Interviewer: The target is an RNA-binding protein from Ruminococcus sp.: MKTAVNVSKGLIVRATAGRESGRLFVITETENQYCMIADGKSRKLSSPKRKNPRHLQFTEKCVDLNNMTDRKLKKILSQYSEELT

The starting design is a 67-residue minibinder: NGEEKRKFKKEKKVLSEFIEGMGFTVLSVSPLEPNIGVAEAESKTETMTAWYDIEDDVVYDAIEPIQ

Modelled complex:
């Protein structure tokens, strides 16, 4: 059996390719065979970006998405980014 | 082309085996990108989307309760 990686709603991820490489996002849902990501900044919760999970680095940190807003999300990701130096 | 078909055949095989091994029923398997296959699956209580990256030999899965 191959290595399996679980894709969880609310998981903080880092983009590994493209213009947004190095930036943090959360997984909001799976849609149209893609993993959807948002950061409350350039990718708002109402307009997430489509990514296949190969282009994401997964972290161990999950965010509760209940009642989440773009402002809260942006703040959470900014604080987490500071912890990673 | 023939290489893309051979890759997809392997992607489908790996995904089907993974999904069935977890007790899910495969609903569809499609090529997402030349090196990435994607499948949709379900059980009595959950849905699954699974991706297989043939280059890195990694499966990703997203499982959600049926609501």
């Amino acid at each position: 059996m191959k290595t399996a990686v679980n894709v969880s709603k609310g998981l903080i991820v880092r983009a590994t390719a493209g213009r947004e490489s190095g930036r943090l996002f959360v997984i909001t849902e799976t849609e149209n065979q893609y993993c959807m990501i948002a950061d409350g900044k350039s990718r708002k919760l109402s307009s997430p970006k489509r990514k296949n999970p190969r282009h994401l680095q997964f972290t161990e940190k999950c965010v509760d998405l209940n009642n989440m807003t773009d402002r809260k999300l942006k703040k959470i990701l900014s604080q987490y980014s500071e912890e990673l130096t | 082309n023939g290489e893309e078909k051979r890759k997809f055949k392997k992607e489908k095989k790996v995904l089907s085996e993974f999904i069935e091994g977890m007790g899910f029923t495969v609903l569809s398997v499609s090529p997402l990108e030349p090196n990435i296959g994607v499948a949709e699956a379900e059980s009595k209580t959950e849905t699954m989307t699974a991706w297989y990256d043939i280059e890195d030999d990694v499966v990703y899965d997203a499982i959600e309760p049926i609501q």

Where do they meet?

Designer: Every structure and outcome here is computed, and none comes from measurement. The binder's fourth strand pairs with the target's backbone along Thr3 to Val7, while its helix lies against target Met1, Lys2 and Ala4. The binder's sheet also covers a neighboring target patch: Thr30, Gln33, Tyr34, Asn52, Pro53, Arg54 and Phe58. Each mutant is compared with the parent sequence, meaning the best design so far.

Interviewer: What does Trp51Met do?

Designer: Binder Trp51, in the third strand, rests against target Thr30, Gln33, Tyr34 and Pro53 and hydrogen-bonds to the Gln33 backbone. The mutant ranks lower, and no reliable binding arrangement emerges. Methionine probably cannot replace the broad indole ring and its hydrogen-bond donor.

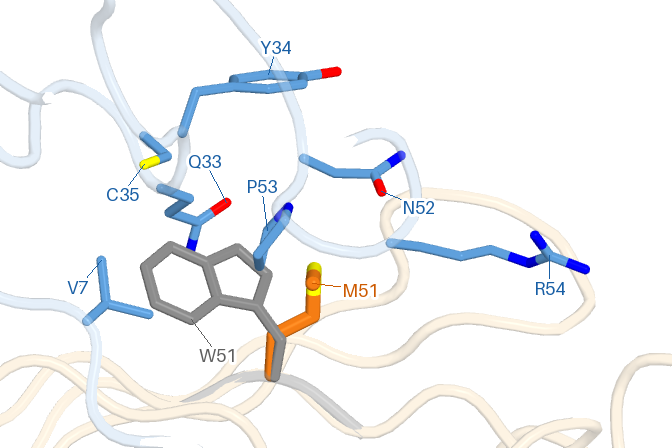
Trp51Met laid onto the parent's pose near target Gln33, Tyr34 and Pro53, with the old side chain gray, the new one orange and target residues blue. Dashes in these pictures mark polar contacts in a single prediction; some don't hold up in repeat predictions, and the text doesn't count them.

Interviewer: And Val59Ser?

Designer: Binder Val59, in the fourth strand, makes backbone hydrogen bonds with target Thr3 and Val5. Serine is disfavored by the calculation, which leaves the binder's placement uncertain. Valine's shape may help hold the strand in position for pairing.

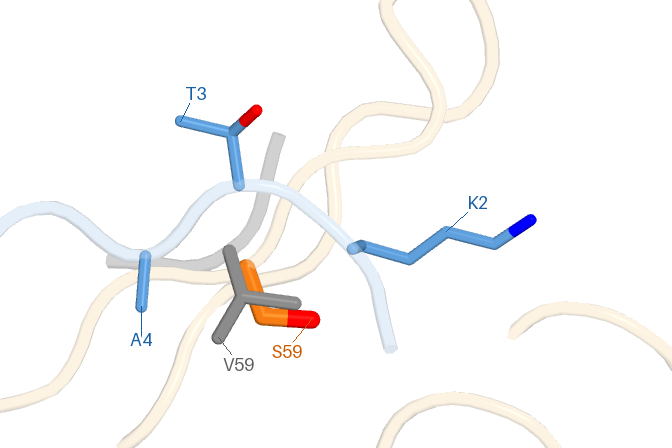
Val59Ser laid onto the parent's pose beside target Lys2, Thr3 and Ala4.

Interviewer: What about Asp61Tyr, on the same strand?

Designer: Binder Asp61 pairs with the backbone of target Val5 and Val7 and hydrogen-bonds to Asn6. Predicted affinity is much higher with tyrosine, so this becomes the parent sequence. Tyr61 keeps the pairing and lies against target Ala4, Val5 and Asn6. Binder Val59 also gains contact with target Ala4, and binder Glu64 bonds to the target's Thr30 backbone. The ring likely adds buried surface along the paired strands.

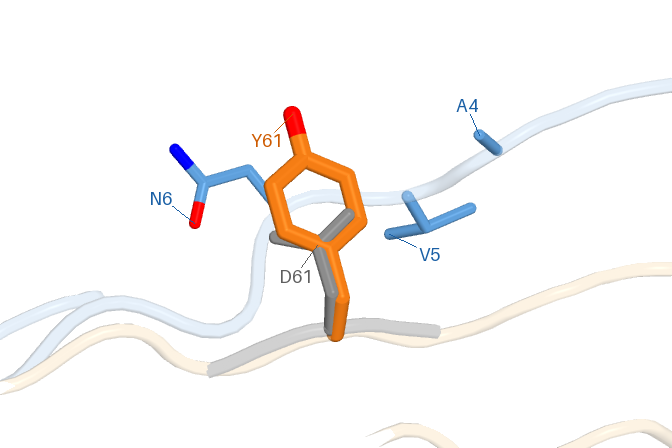
Asp61Tyr with target Ala4, Val5 and Asn6.

Interviewer: How does Asp53Ala fare?

Designer: Binder Asp53, in the third strand, sits against target Arg54 and forms a salt bridge with it. This mutant ranks far lower. The binder shifts, with Ala53 meeting target Phe58, and loses contacts with target Met1, Tyr34 and Asn52. Binder Glu33 now pairs with Arg54, but the original bridge seems to matter for positioning the sheet.

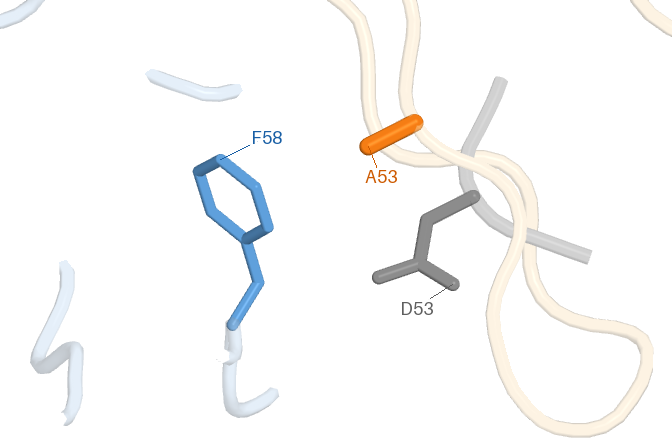
Asp53Ala near target Phe58, with the parent laid onto the new pose.

Interviewer: And Val58Ile?

Designer: Binder Val58, in the fourth strand, only grazes target Thr3 and Val5. The mutation is predicted to be harmless but brings no clear gain, so valine stays. Isoleucine makes fuller contact with Thr3, apparently too little to matter.

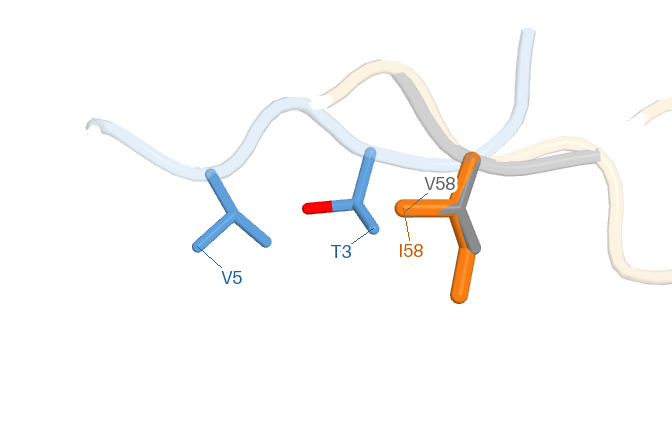
Val58Ile beside target Thr3 and Val5.

Interviewer: What happens with Tyr60Asp?

Designer: Binder Tyr60 reaches from the fourth strand to target Val5, Val7, Pro53, Arg54 and Phe58. Aspartate is strongly disfavored, and the calculation finds no dependable complex. A short, charged side chain probably suits this largely hydrophobic pocket poorly, even with an arginine nearby.

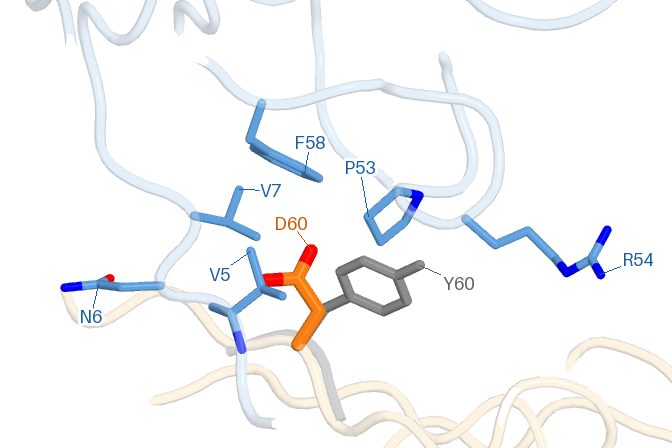
Tyr60Asp laid onto the parent's pose among target Val5, Val7, Pro53, Arg54 and Phe58.

Interviewer: What about Glu33Asp?

Designer: Binder Glu33, in the first strand, hydrogen-bonds to target Tyr34 and Asn52. The mutant underperforms in silico. Aspartate hardly reaches Asn52, and binder Glu64 loses its bond to target Thr30. Since the charge is unchanged, the shorter reach is the likely cause.

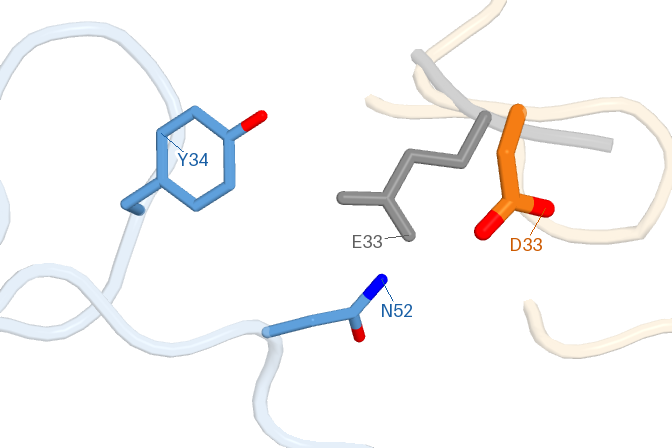
Glu33Asp with target Tyr34 and Asn52.

Interviewer: And Lys9Ala?

Designer: Binder Lys9 is in the helix and has no consistent contact with the target. Predicted affinity is essentially unchanged, and lysine is retained. Alanine has no such contact either, which presumably explains the indifference.

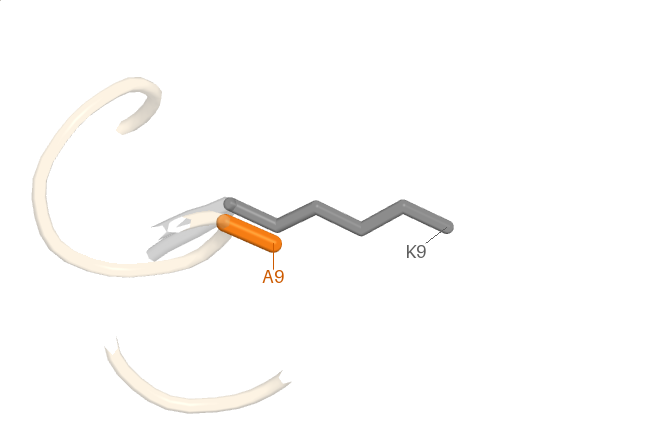
Lys9Ala, with no target residue close enough to draw.

Interviewer: How does Val59Gln compare?

Designer: In this parent, binder Val59 touches target Met1 and Ala4 besides pairing with Thr3 and Val5. Glutamine ranks lower. It keeps Ala4 and Val5 but loses Met1 and the Thr3 bond. Binder Phe18 and Asp57 also leave Met1, and Asp57 loses its backbone pairing with target Lys2. A long, polar side chain seems to unsettle the fit around the target's N-terminus.

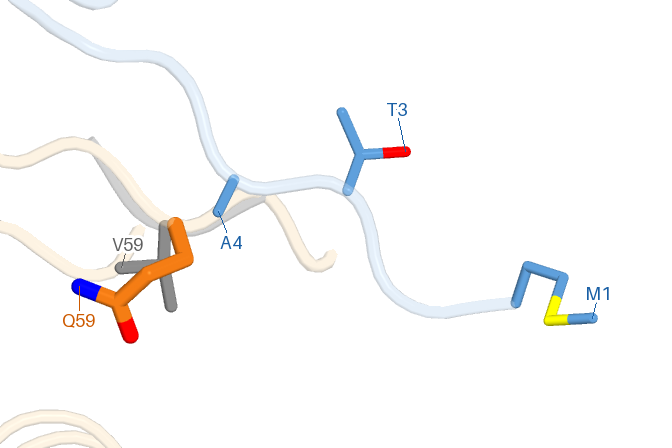
Val59Gln near target Met1, Thr3 and Ala4.

Interviewer: And Val59Ile?

Designer: This adds one carbon to the same valine next to target Met1 and Ala4. It is predicted to be harmful. Ile59 keeps both backbone partners and touches target Lys2 and Ala4. Binder Val14 gains contact with Lys2, and binder Asp57 trades its backbone pairing there for a salt bridge, but the Met1 contacts disappear again. With serine and glutamine also disfavored, the position appears to need valine's particular size and shape.

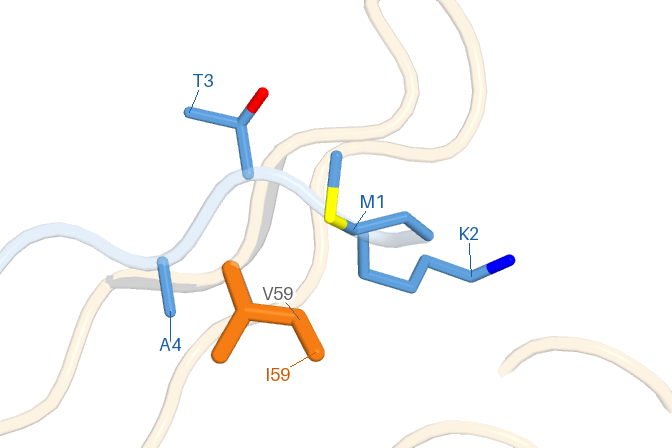
Val59Ile alongside target Met1, Lys2, Thr3 and Ala4.

Interviewer: What does Ile36Thr do?

Designer: Binder Ile36, in the second strand, leans on target Arg54. The mutant outperforms its parent in silico by a wide margin and becomes the parent sequence, with Tyr61 retained. Thr36 hydrogen-bonds to target Asn52, and binder Glu33 settles against target Tyr34, although binder Glu64 loses its bond to target Thr30. A small hydroxyl-bearing side chain probably matches this polar spot better.

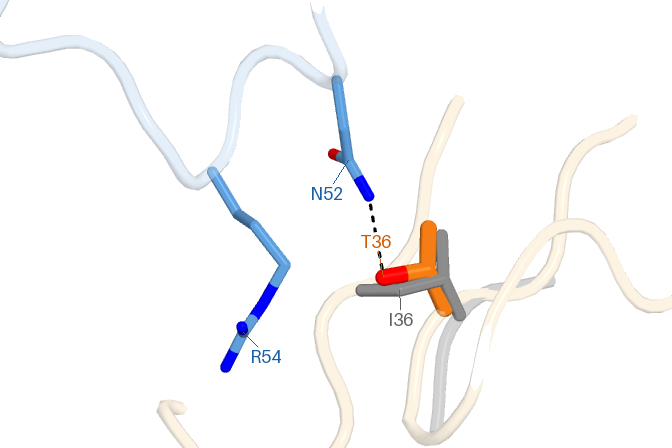
Ile36Thr with target Asn52 and Arg54.

Interviewer: What about Tyr52Thr?

Designer: Binder Tyr52, in the third strand, just brushes target Met1. Predicted affinity is much lower. Threonine skims target Lys2, and despite new contacts with target Thr3, Ser8 and Arg54, binder Phe18 leaves Met1. Target Tyr34 also loses its contact with binder Leu32 and its hydrogen bond to binder Glu33. Tyr52's own contacts don't explain so large an effect; perhaps it supports the binder's fold.

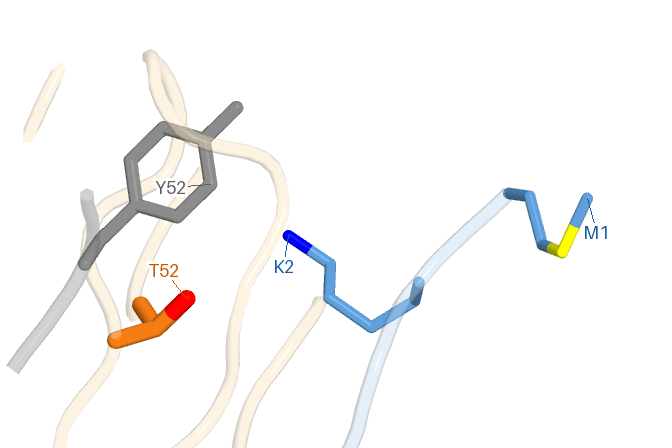
Tyr52Thr near target Met1 and Lys2.

Interviewer: And Tyr60Phe?

Designer: This removes the hydroxyl from the binder ring lying among target Val5, Val7, Pro53, Arg54 and Phe58. The mutant ranks about level with the parent, which keeps tyrosine. Phenylalanine touches the same residues. Together with the aspartate result, that suggests the ring matters and the hydroxyl is dispensable.

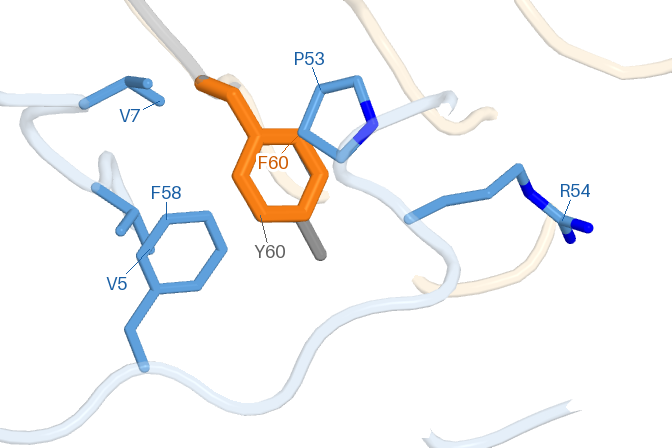
Tyr60Phe among target Val5, Val7, Pro53, Arg54 and Phe58.

Interviewer: How does Leu32Ala fare?

Designer: Binder Leu32, in the first strand, lies against target Tyr34. The calculation heavily disfavors alanine, which makes only glancing contact with target Gln33. Binder Glu33 and Thr36 lose their bonds to target Asn52, and binder Thr49 leaves target Thr30. Leucine's hydrophobic contact probably keeps these neighbors aligned.

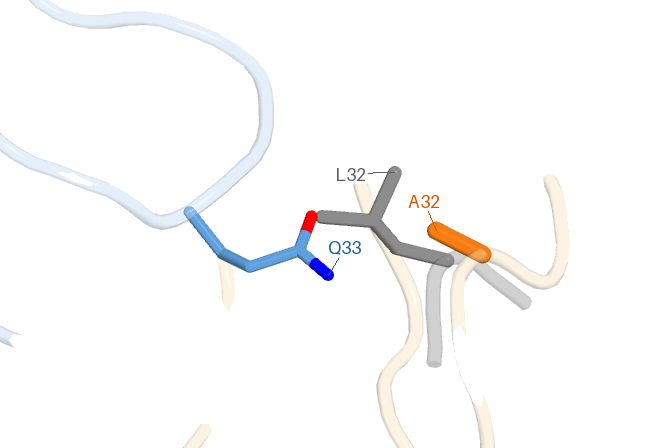
Leu32Ala near target Gln33, with the parent laid onto the new pose.

Interviewer: What happens with Trp51Phe?

Designer: Binder Trp51 still spans target Thr30, Gln33, Tyr34 and Pro53, bonding to the Gln33 backbone. This mutant ranks far lower. Phe51 touches target Thr30, Asn32, Gln33 and Pro53 but lacks the hydrogen bond. It loses Tyr34, as do binder Leu32 and Glu33. An aromatic ring alone seems insufficient; like methionine, phenylalanine has neither the indole's breadth nor its donor.

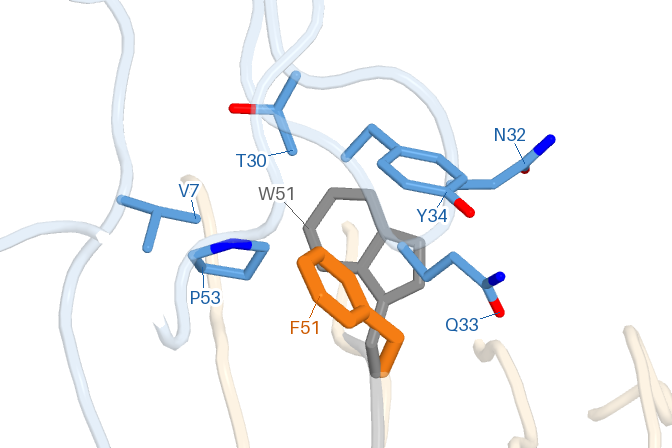
Trp51Phe near target Thr30, Asn32, Gln33, Tyr34 and Pro53, with the parent laid onto the new pose.

Interviewer: And Asp57Gly?

Designer: Binder Asp57, in the fourth strand, contacts target Met1 and Lys2 and hydrogen-bonds to the Lys2 backbone through both its main chain and side chain. The mutation is predicted to be very harmful. Glycine scarcely meets target Lys2 and Thr3, while binder Phe18 loses target Met1 and binder Glu33 loses target Tyr34. Removing the side chain and adding flexibility may fray this end of the strand.

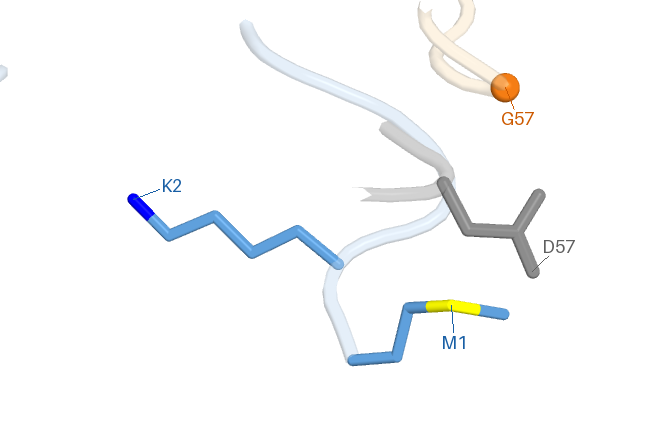
Asp57Gly beside target Met1 and Lys2.

Interviewer: Which design comes out best overall?

Designer: The one carrying Asp61Tyr and Ile36Thr, whose predicted affinity is far higher than the starting design's and whose interface is modelled with confidence: NGEEKRKFKKEKKVLSEFIEGMGFTVLSVSPLEPNTGVAEAESKTETMTAWYDIEDDVVYYAIEPIQ

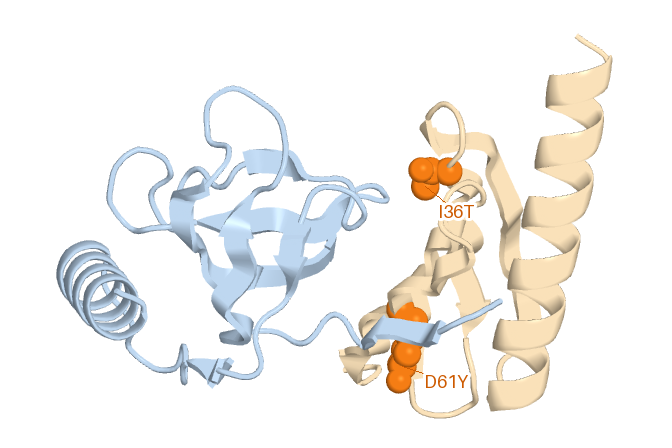
The final complex, with the target pale blue, the binder pale orange and the side chains changed by Ile36Thr and Asp61Tyr as orange spheres.

Interviewer: So what does this target want from a binder?

Designer: The predictions favor a binder strand paired with the target backbone from Lys2 to Val7. Along it, they favor Asp57 at one end, compact Val59, tyrosine or phenylalanine at 60 for the hydrophobic pocket, and Tyr61 covering the target strand.

On the neighboring patch, they favor binder Trp51 and Leu32 against target Tyr34, binder Glu33 and Thr36 hydrogen-bonding to target Asn52, and binder Asp53 opposite target Arg54. Binder Tyr52 is worth keeping despite its slight contact, whereas positions 9 and 58 tolerate the substitutions tried.

They disfavor aspartate in the pocket, glycine at 57, removing the charge at 53, and shrinking the side chains around target Tyr34. Even conservative swaps, such as isoleucine at 59 or aspartate at 33, are predicted to cost affinity where shape and reach appear to matter.